# Mutating a nanobody against a YceI-like protein

The surface this nanobody covers on its target, a YceI-like domain-containing protein, is mostly β-strand. Exposed leucines form a hydrophobic patch, with a lysine and an arginine nearby and a loop proline and helical glutamate at its edge.

Target sequence: MRLAPALLCLFAATAAAQTDRTWKLTKASLTYHMSHPVHEVDGTSHSALGKGVCHAGTCDFLIAVPVKTFDSGDSNRDLHMLQVTRGAEFPLVTVRVRIAEDRLQQPTLDCDLEVTFSGNTAHYAHVPFQQTVTGEDHHITGTVPATVADFKIPPPSFLMMPIKNEIPIKVDMTWR

Starting nanobody: EVQLVESGGGLVQAGGSLRLSCVASGITGGRELMAWYRQPPGNERDWVATIFYEITIYADSVKGRFTVSRDNAKNTLYLQMNSLEPEDTATYYCWDEKEGIWGQGTLVTVSS

Structure prediction before any mutation:
Amino acid sequence: MRLAPALLCLFAATAAAQTDRTWKLTKASLTYHMSHPVHEVDGTSHSALGKGVCHAGTCDFLIAVPVKTFDSGDSNRDLHMLQVTRGAEFPLVTVRVRIAEDRLQQPTLDCDLEVTFSGNTAHYAHVPFQQTVTGEDHHITGTVPATVADFKIPPPSFLMMPIKNEIPIKVDMTWR
Amino acid sequence: EVQLVESGGGLVQAGGSLRLSCVASGITGGRELMAWYRQPPGNERDWVATIFYEITIYADSVKGRFTVSRDNAKNTLYLQMNSLEPEDTATYYCWDEKEGIWGQGTLVTVSS
């Protein structure tokens, strides 16, 4: 008489339930700072979209920000920025980040960023971000040291003088 | 290597509807960001809509009339175009961000 060890193979079916860890951007405030010899401008977007997927210990994040959502408080300036950055043709700033999953537990994240803007891609290595975790929320702050030259954008001029090359972007995001 | 093939273009009266398809062949995964563009006759190519995972973003001129969607099982991106206007006349192109590639386009003509 056989006692088939009976379908203990059923444990294999439960192992197939593993899924990747996913991340979603739930809040964002991205602020560029633009300097000109006679004034300074901040433009802020709250409309960034972001997703991340962690698989086999590596996480891939993709962030997209509609360029038209940056608001400097002056609609003529914002329209001019869209024209200079070719916003009708390139409506999004995109950012790709690949990072080891175990690095996401640290209070300082060093990120390598691949940023595409105005039809050009720039790379920023070892950009530091601060992380504060509250429950499931990961609050991320930092500054991306962007320049107009990185994206081959001719510096806009005002009063026959161009803006400075440096256009740092302050990042304030919440991920879940 | 990936190729994109658009279809579903044609002639339609103003107020009508069309659904465009873009089939990606030679495929691997990772097409989280794709877009539709259009080039009106004699004009530059304009952005129409983007899909980013499940999130959709539209140009102001098409918002409320066009819907982008996809079927990942078929590797197909769709553009549902409703309430078509003569200014929607253009060659419509599919674009894939991962490979930076374009389809060959499908012509949409909207008659008044």

All structures and binding outcomes here are computed, not measured. Numbering runs sequentially along each chain, without an antibody scheme. Each trial mutates the incumbent, the best nanobody so far, and is compared with it.

## Trial 1: Gly30Ile/Tyr53Phe

Gly30 in CDR1 has no steady target contact, while Tyr53 in CDR2 rests against target Lys51 and Leu62. Predicted affinity rises, and this variant becomes the incumbent.

Ile30 packs against target Gly52, Val53 and Asp60, and its backbone hydrogen-bonds to Arg96. Phe53 keeps only the Lys51 contact. The added packing may explain the gain, but neither mutation is tested alone.

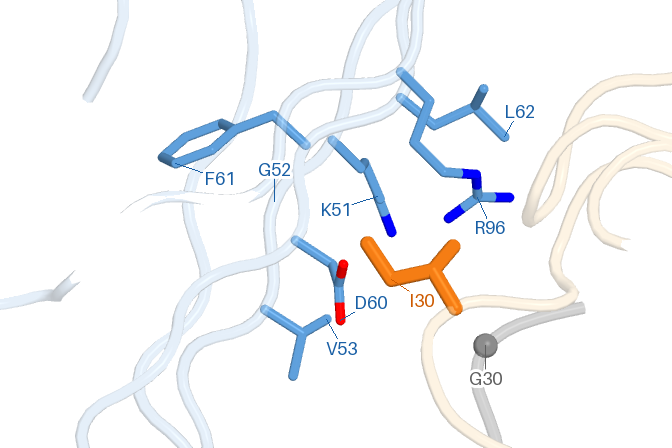
Gly30Ile near target Gly52, Val53, Asp60 and Arg96, superimposed, with the old side chain gray, the new one orange and target residues blue. Only one of the repeated predictions is pictured each time, with dashes for its possible hydrogen bonds; the description keeps to bonds found in a majority of the models.

## Trial 2: Phe52Ile

Phe52 in CDR2 covers target Leu49, Leu62 and Ala64. The predicted effect is neutral, so the incumbent stays.

Ile52 touches target Ala64 and Leu92, while binder Phe53 picks up Leu49. Binder Tyr37 loses a hydrogen bond to the backbone of target Glu89. Gains and losses apparently balance.

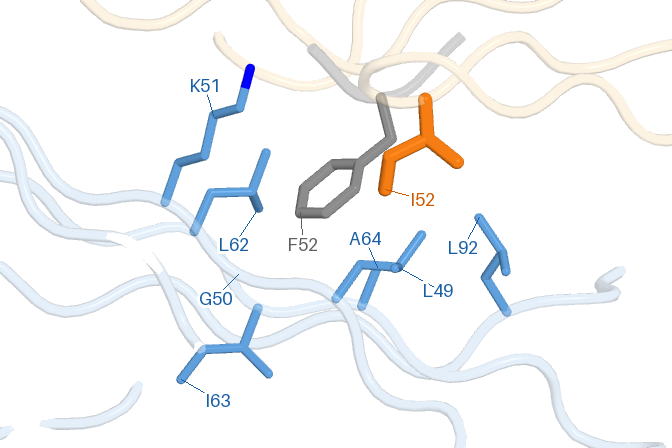
Phe52Ile beside target Leu49, Leu62, Ala64 and Leu92.

## Trial 3: Phe52Met

Flexible methionine now replaces the same ring on the hydrophobic patch. Predicted affinity is about unchanged, and Phe52 is retained.

Met52 reaches target Leu49, Ala64, Pro66 and Leu92. This site seems to need hydrophobic bulk more than an aromatic ring.

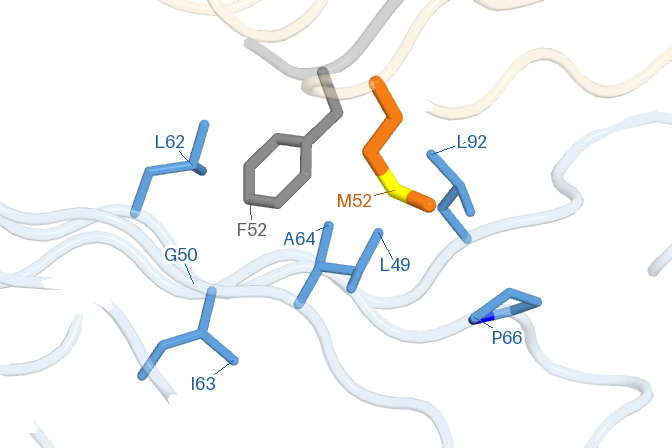
Phe52Met beside target Leu49, Ala64, Pro66 and Leu92.

## Trial 4: Thr50Val

Thr50 in CDR2 just grazes target Leu92. Valine is inferior by the score and is dropped.

No reliable pose emerges. Valine has nearly threonine's shape, so the hydroxyl may matter, though the contacts do not show why.

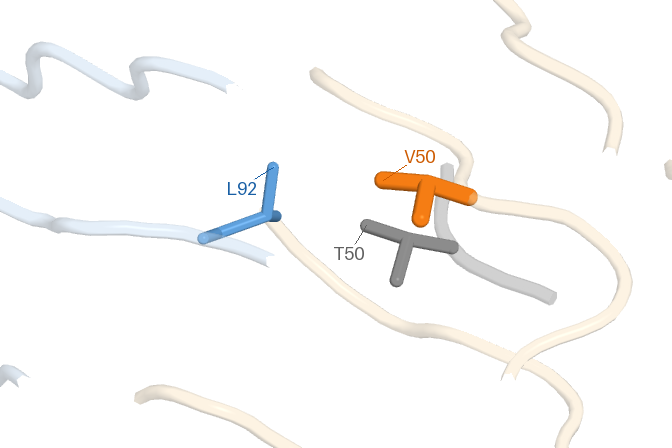
Thr50Val near target Leu92.

## Trial 5: Leu33Phe

Leu33 in CDR1 sits against target Leu92 and Thr94. Phenylalanine is predicted to destabilize the complex greatly, so leucine stays.

The variant cannot be placed with confidence. A rigid ring may fit poorly where leucine nestles against the strand.

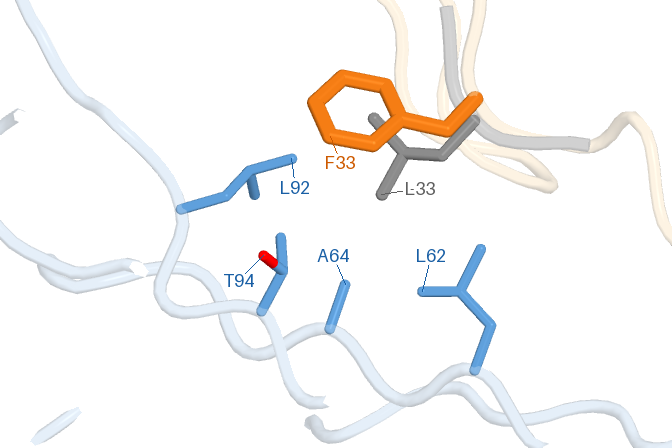
Leu33Phe near target Leu92 and Thr94.

## Trial 6: Gly29Phe/Leu33Met/Phe53Leu

Gly29 in CDR1 brushes target Asp60, Leu33 touches Leu92 and Thr94, and Phe53 leans on Lys51. Predicted affinity is far lower, and the set is discarded.

With no dependable pose, the loss cannot be assigned to any one mutation.

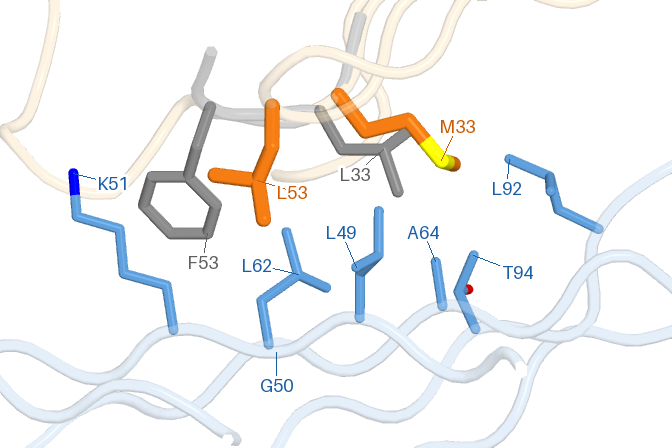
Leu33Met and Phe53Leu near target Lys51, Leu92 and Thr94.

## Trial 7: Leu33Tyr/Glu97Thr

Leu33 contacts target Leu92 and Thr94. Glu97 in CDR3 forms a salt bridge with target Arg96, although it also lies near the like-charged Glu114. The predicted effect is strongly negative, and neither mutation is kept.

The pose is uncertain. Threonine cannot form the salt bridge and tyrosine adds bulk, either of which could be costly.

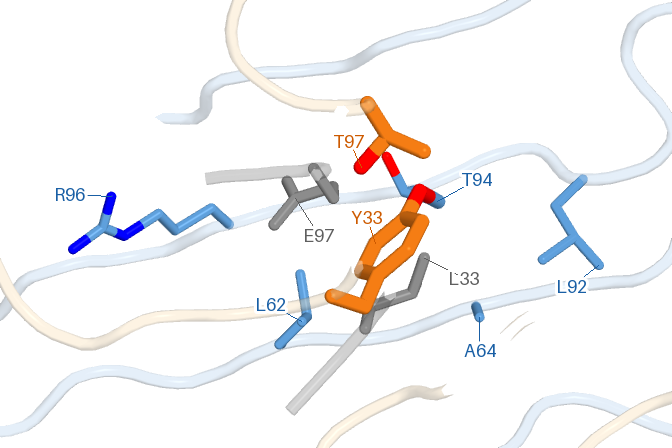
Leu33Tyr and Glu97Thr near target Leu92, Thr94 and Arg96.

## Trial 8: Ile30Tyr/Leu33Phe

Ile30 lies along target Gly52, Val53 and Asp60, and Leu33 along Leu92 and Thr94. Predicted affinity falls sharply, leaving the incumbent in place.

No trustworthy pose results. Leu33Phe alone does similar damage, so little is learned about Tyr30.

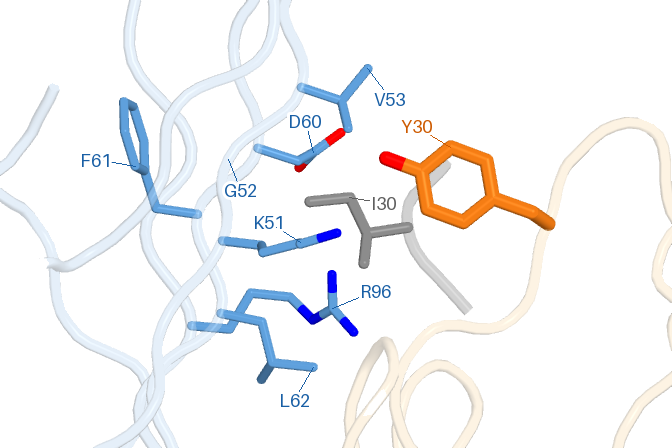
Ile30Tyr, overlaid on the earlier pose, near target Gly52, Val53 and Asp60.

## Trial 9: Ile30Thr/Glu97Tyr

Both original residues engage target Arg96, Ile30 through its backbone and Glu97 through its charge. The pair is far inferior by the score and is set aside.

The binding mode is unresolved. Losing the salt bridge, Ile30's hydrophobic packing or both could be responsible.

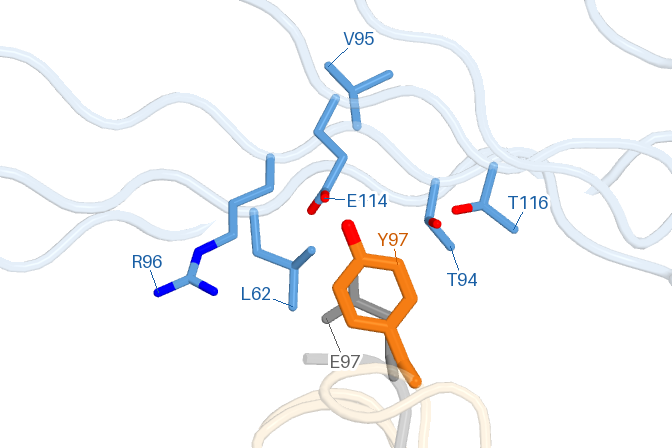
Glu97Tyr near target Thr94, Arg96 and Glu114.

## Trial 10: Ile57Gln

Ile57 in CDR2 makes only light contact with target Leu92. Glutamine lowers predicted affinity steeply and is rejected.

No convincing pose remains. A polar amide probably suits this hydrophobic edge poorly, and even a light contact can mark a sensitive position.

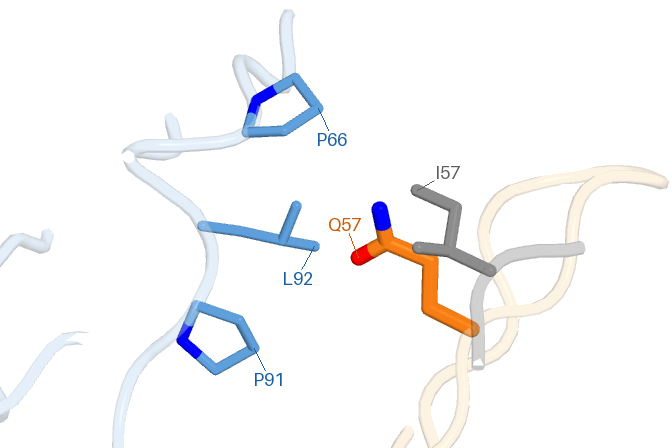
Ile57Gln near target Pro91 and Leu92.

## Trial 11: Gly29Ser/Ile55Val

Gly29 skims target Asp60, and Ile55 in CDR2 packs against Leu49. The variant is level by the score, so the incumbent stands.

Val55 still reaches target Leu49, while Ser29 has no steady partner. Binder Ile30 loses its contacts with target Val53, Asp60 and Arg96, which suggests they are dispensable.

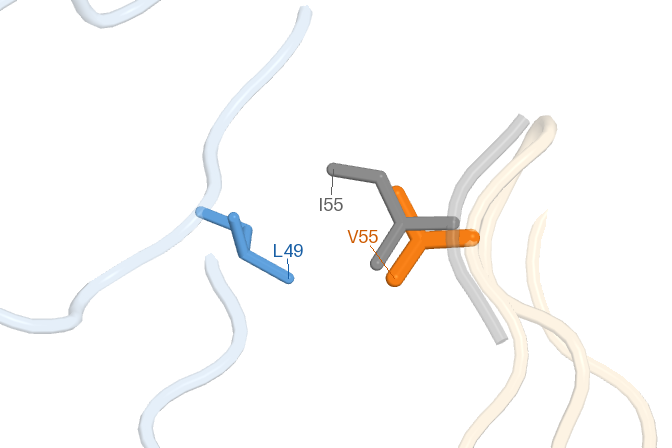
Ile55Val beside target Leu49.

## Trial 12: Ile30Asp/Glu54Asp

Ile30 contacts target Gly52, Val53, Asp60 and Arg96, whereas Glu54 in CDR2 has no steady partner. Predicted affinity is lower, and both mutations are dropped.

Asp30 makes no lasting contact. Salt bridges form from Asp54 to target Lys51 and from binder Glu32 to target Arg96, but apparently do not compensate. An acid at position 30 may be unwelcome near target Asp60.

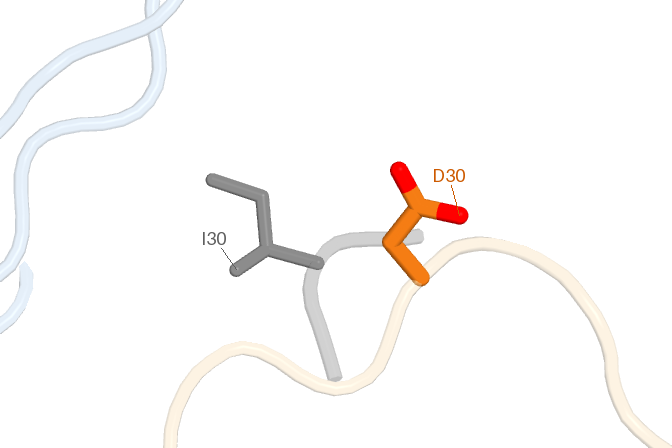
Ile30Asp, with the old binder superimposed and no target residue close enough to draw.

## Trial 13: Ile30Glu/Leu33Ile

Ile30 packs beside target Asp60, and Leu33 against Leu92 and Thr94. These mutations are predicted to destabilize the complex severely and are not kept.

There is no confident model to inspect. Charge repulsion at position 30 and altered branching at 33 are both plausible causes.

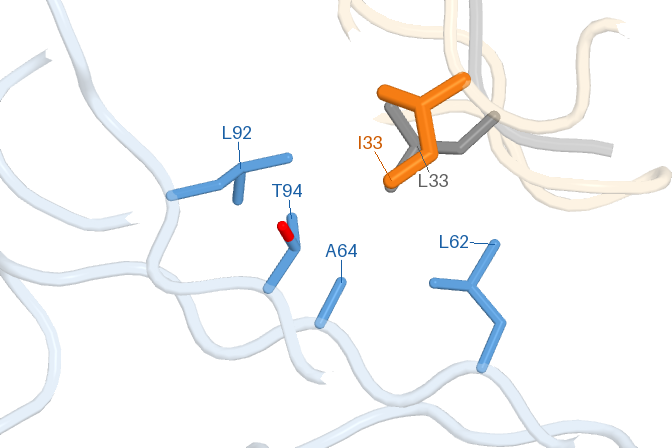
Leu33Ile near target Leu92 and Thr94.

## Trial 14: Gly100Asp

Gly100 in CDR3 has no steady contact with the target. Aspartate is predicted to stabilize the complex, making this the new incumbent.

Asp100 has no steady partner either, but the pose shifts. Binder Glu32 pairs with target Arg96, Phe53 reaches target Val53, and Glu54 packs against target Lys51, while Ile30 loses most of its contacts. The benefit seems indirect, perhaps arising from loop shape or overall charge.

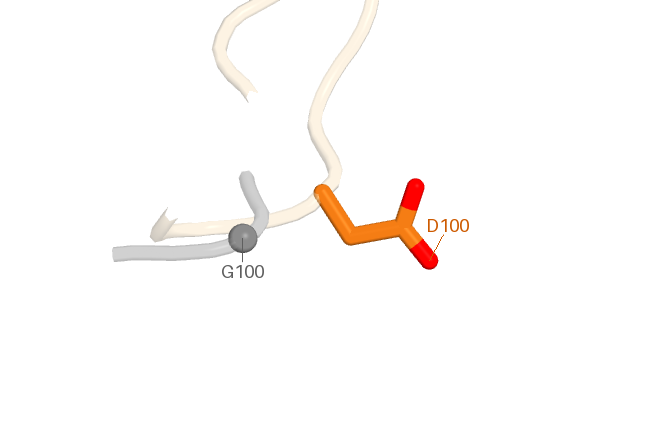
Gly100Asp, with no target residue close enough to draw.

## Trial 15: Thr50Gln/Phe53Tyr/Lys98Gln

Thr50 touches target Leu92, Phe53 covers Lys51, Val53 and Leu62, and Lys98 in CDR3 grazes Arg96. Predicted affinity falls a long way, so the incumbent holds.

The pose is unreliable. The earlier loss with Thr50Val makes position 50 a suspect, but no mutation here is isolated.

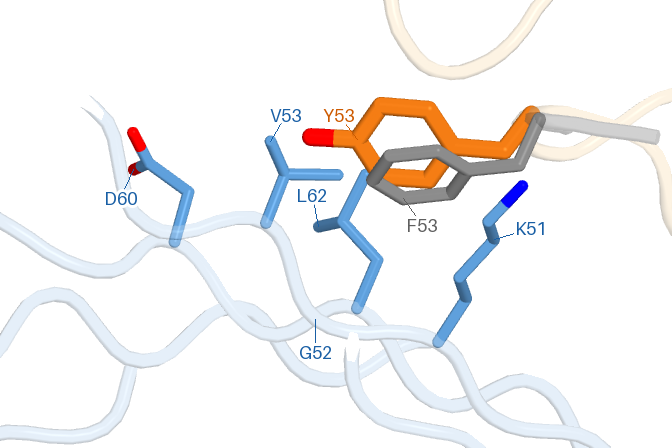
Phe53Tyr near target Lys51, Val53 and Leu62.

## Trial 16: Glu32Asp/Phe52Leu/Ile55Lys

Glu32 in CDR1 pairs with target Arg96, Phe52 covers Leu49, Leu62 and Ala64, and Ile55 touches Leu49 and Lys51. The variant is superior by the score and becomes the incumbent.

The pose shifts again, and Asp32 forms a salt bridge with target Lys51. Leu52 packs against target Leu49 and Ala64, and Lys55 against Leu49, probably through its hydrocarbon stem. Binder Thr50 leaves target Leu92 as Leu33 regains it. Giving each basic target residue its own acidic partner may help, but the credit belongs to the set.

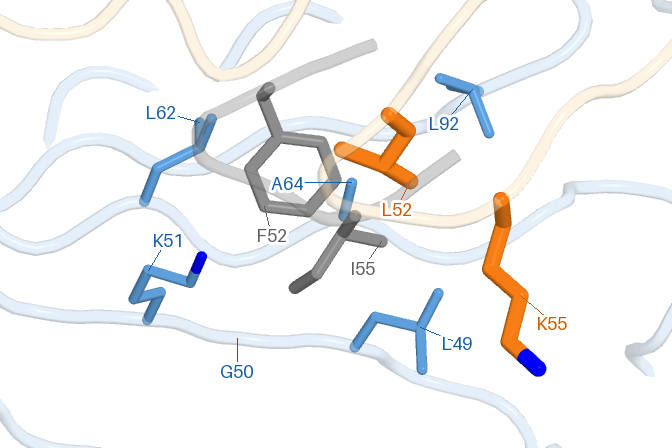
Phe52Leu and Ile55Lys beside target Leu49, Lys51 and Ala64.

## What this target wants from a binder

The best design carries Gly30Ile/Glu32Asp/Phe52Leu/Tyr53Phe/Ile55Lys/Gly100Asp. Its predicted affinity is far higher than the starting nanobody's, and its modelled interface is moderately confident.

Final nanobody: EVQLVESGGGLVQAGGSLRLSCVASGITGIRDLMAWYRQPPGNERDWVATILFEKTIYADSVKGRFTVSRDNAKNTLYLQMNSLEPEDTATYYCWDEKEDIWGQGTLVTVSS

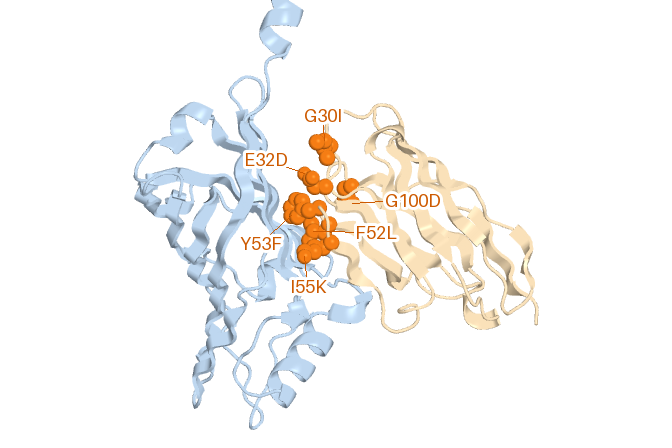
The final complex, with the target pale blue, the binder pale orange and side chains that differ from the start as orange spheres.

The predictions favor a hydrophobic contact area flanked by acids. Binder Leu52 and Phe53 cover the patch around target Leu49, Leu62 and Ala64, while Leu33, Ile57 and framework Trp47 cover the region around target Pro91 and Leu92. Binder Asp32 and Glu97 pair with target Lys51 and Arg96, respectively. Asp100 is favored without a steady contact.

Position 52 accepts several hydrophobic shapes, and position 55 keeps its contact with target Leu49 as isoleucine, valine or lysine. The predictions argue against a ring at 33, a polar amide at 57 and replacing Thr50. Acids at 30 and removal of Glu97's charge also look unfavorable, although these are tested only alongside other mutations.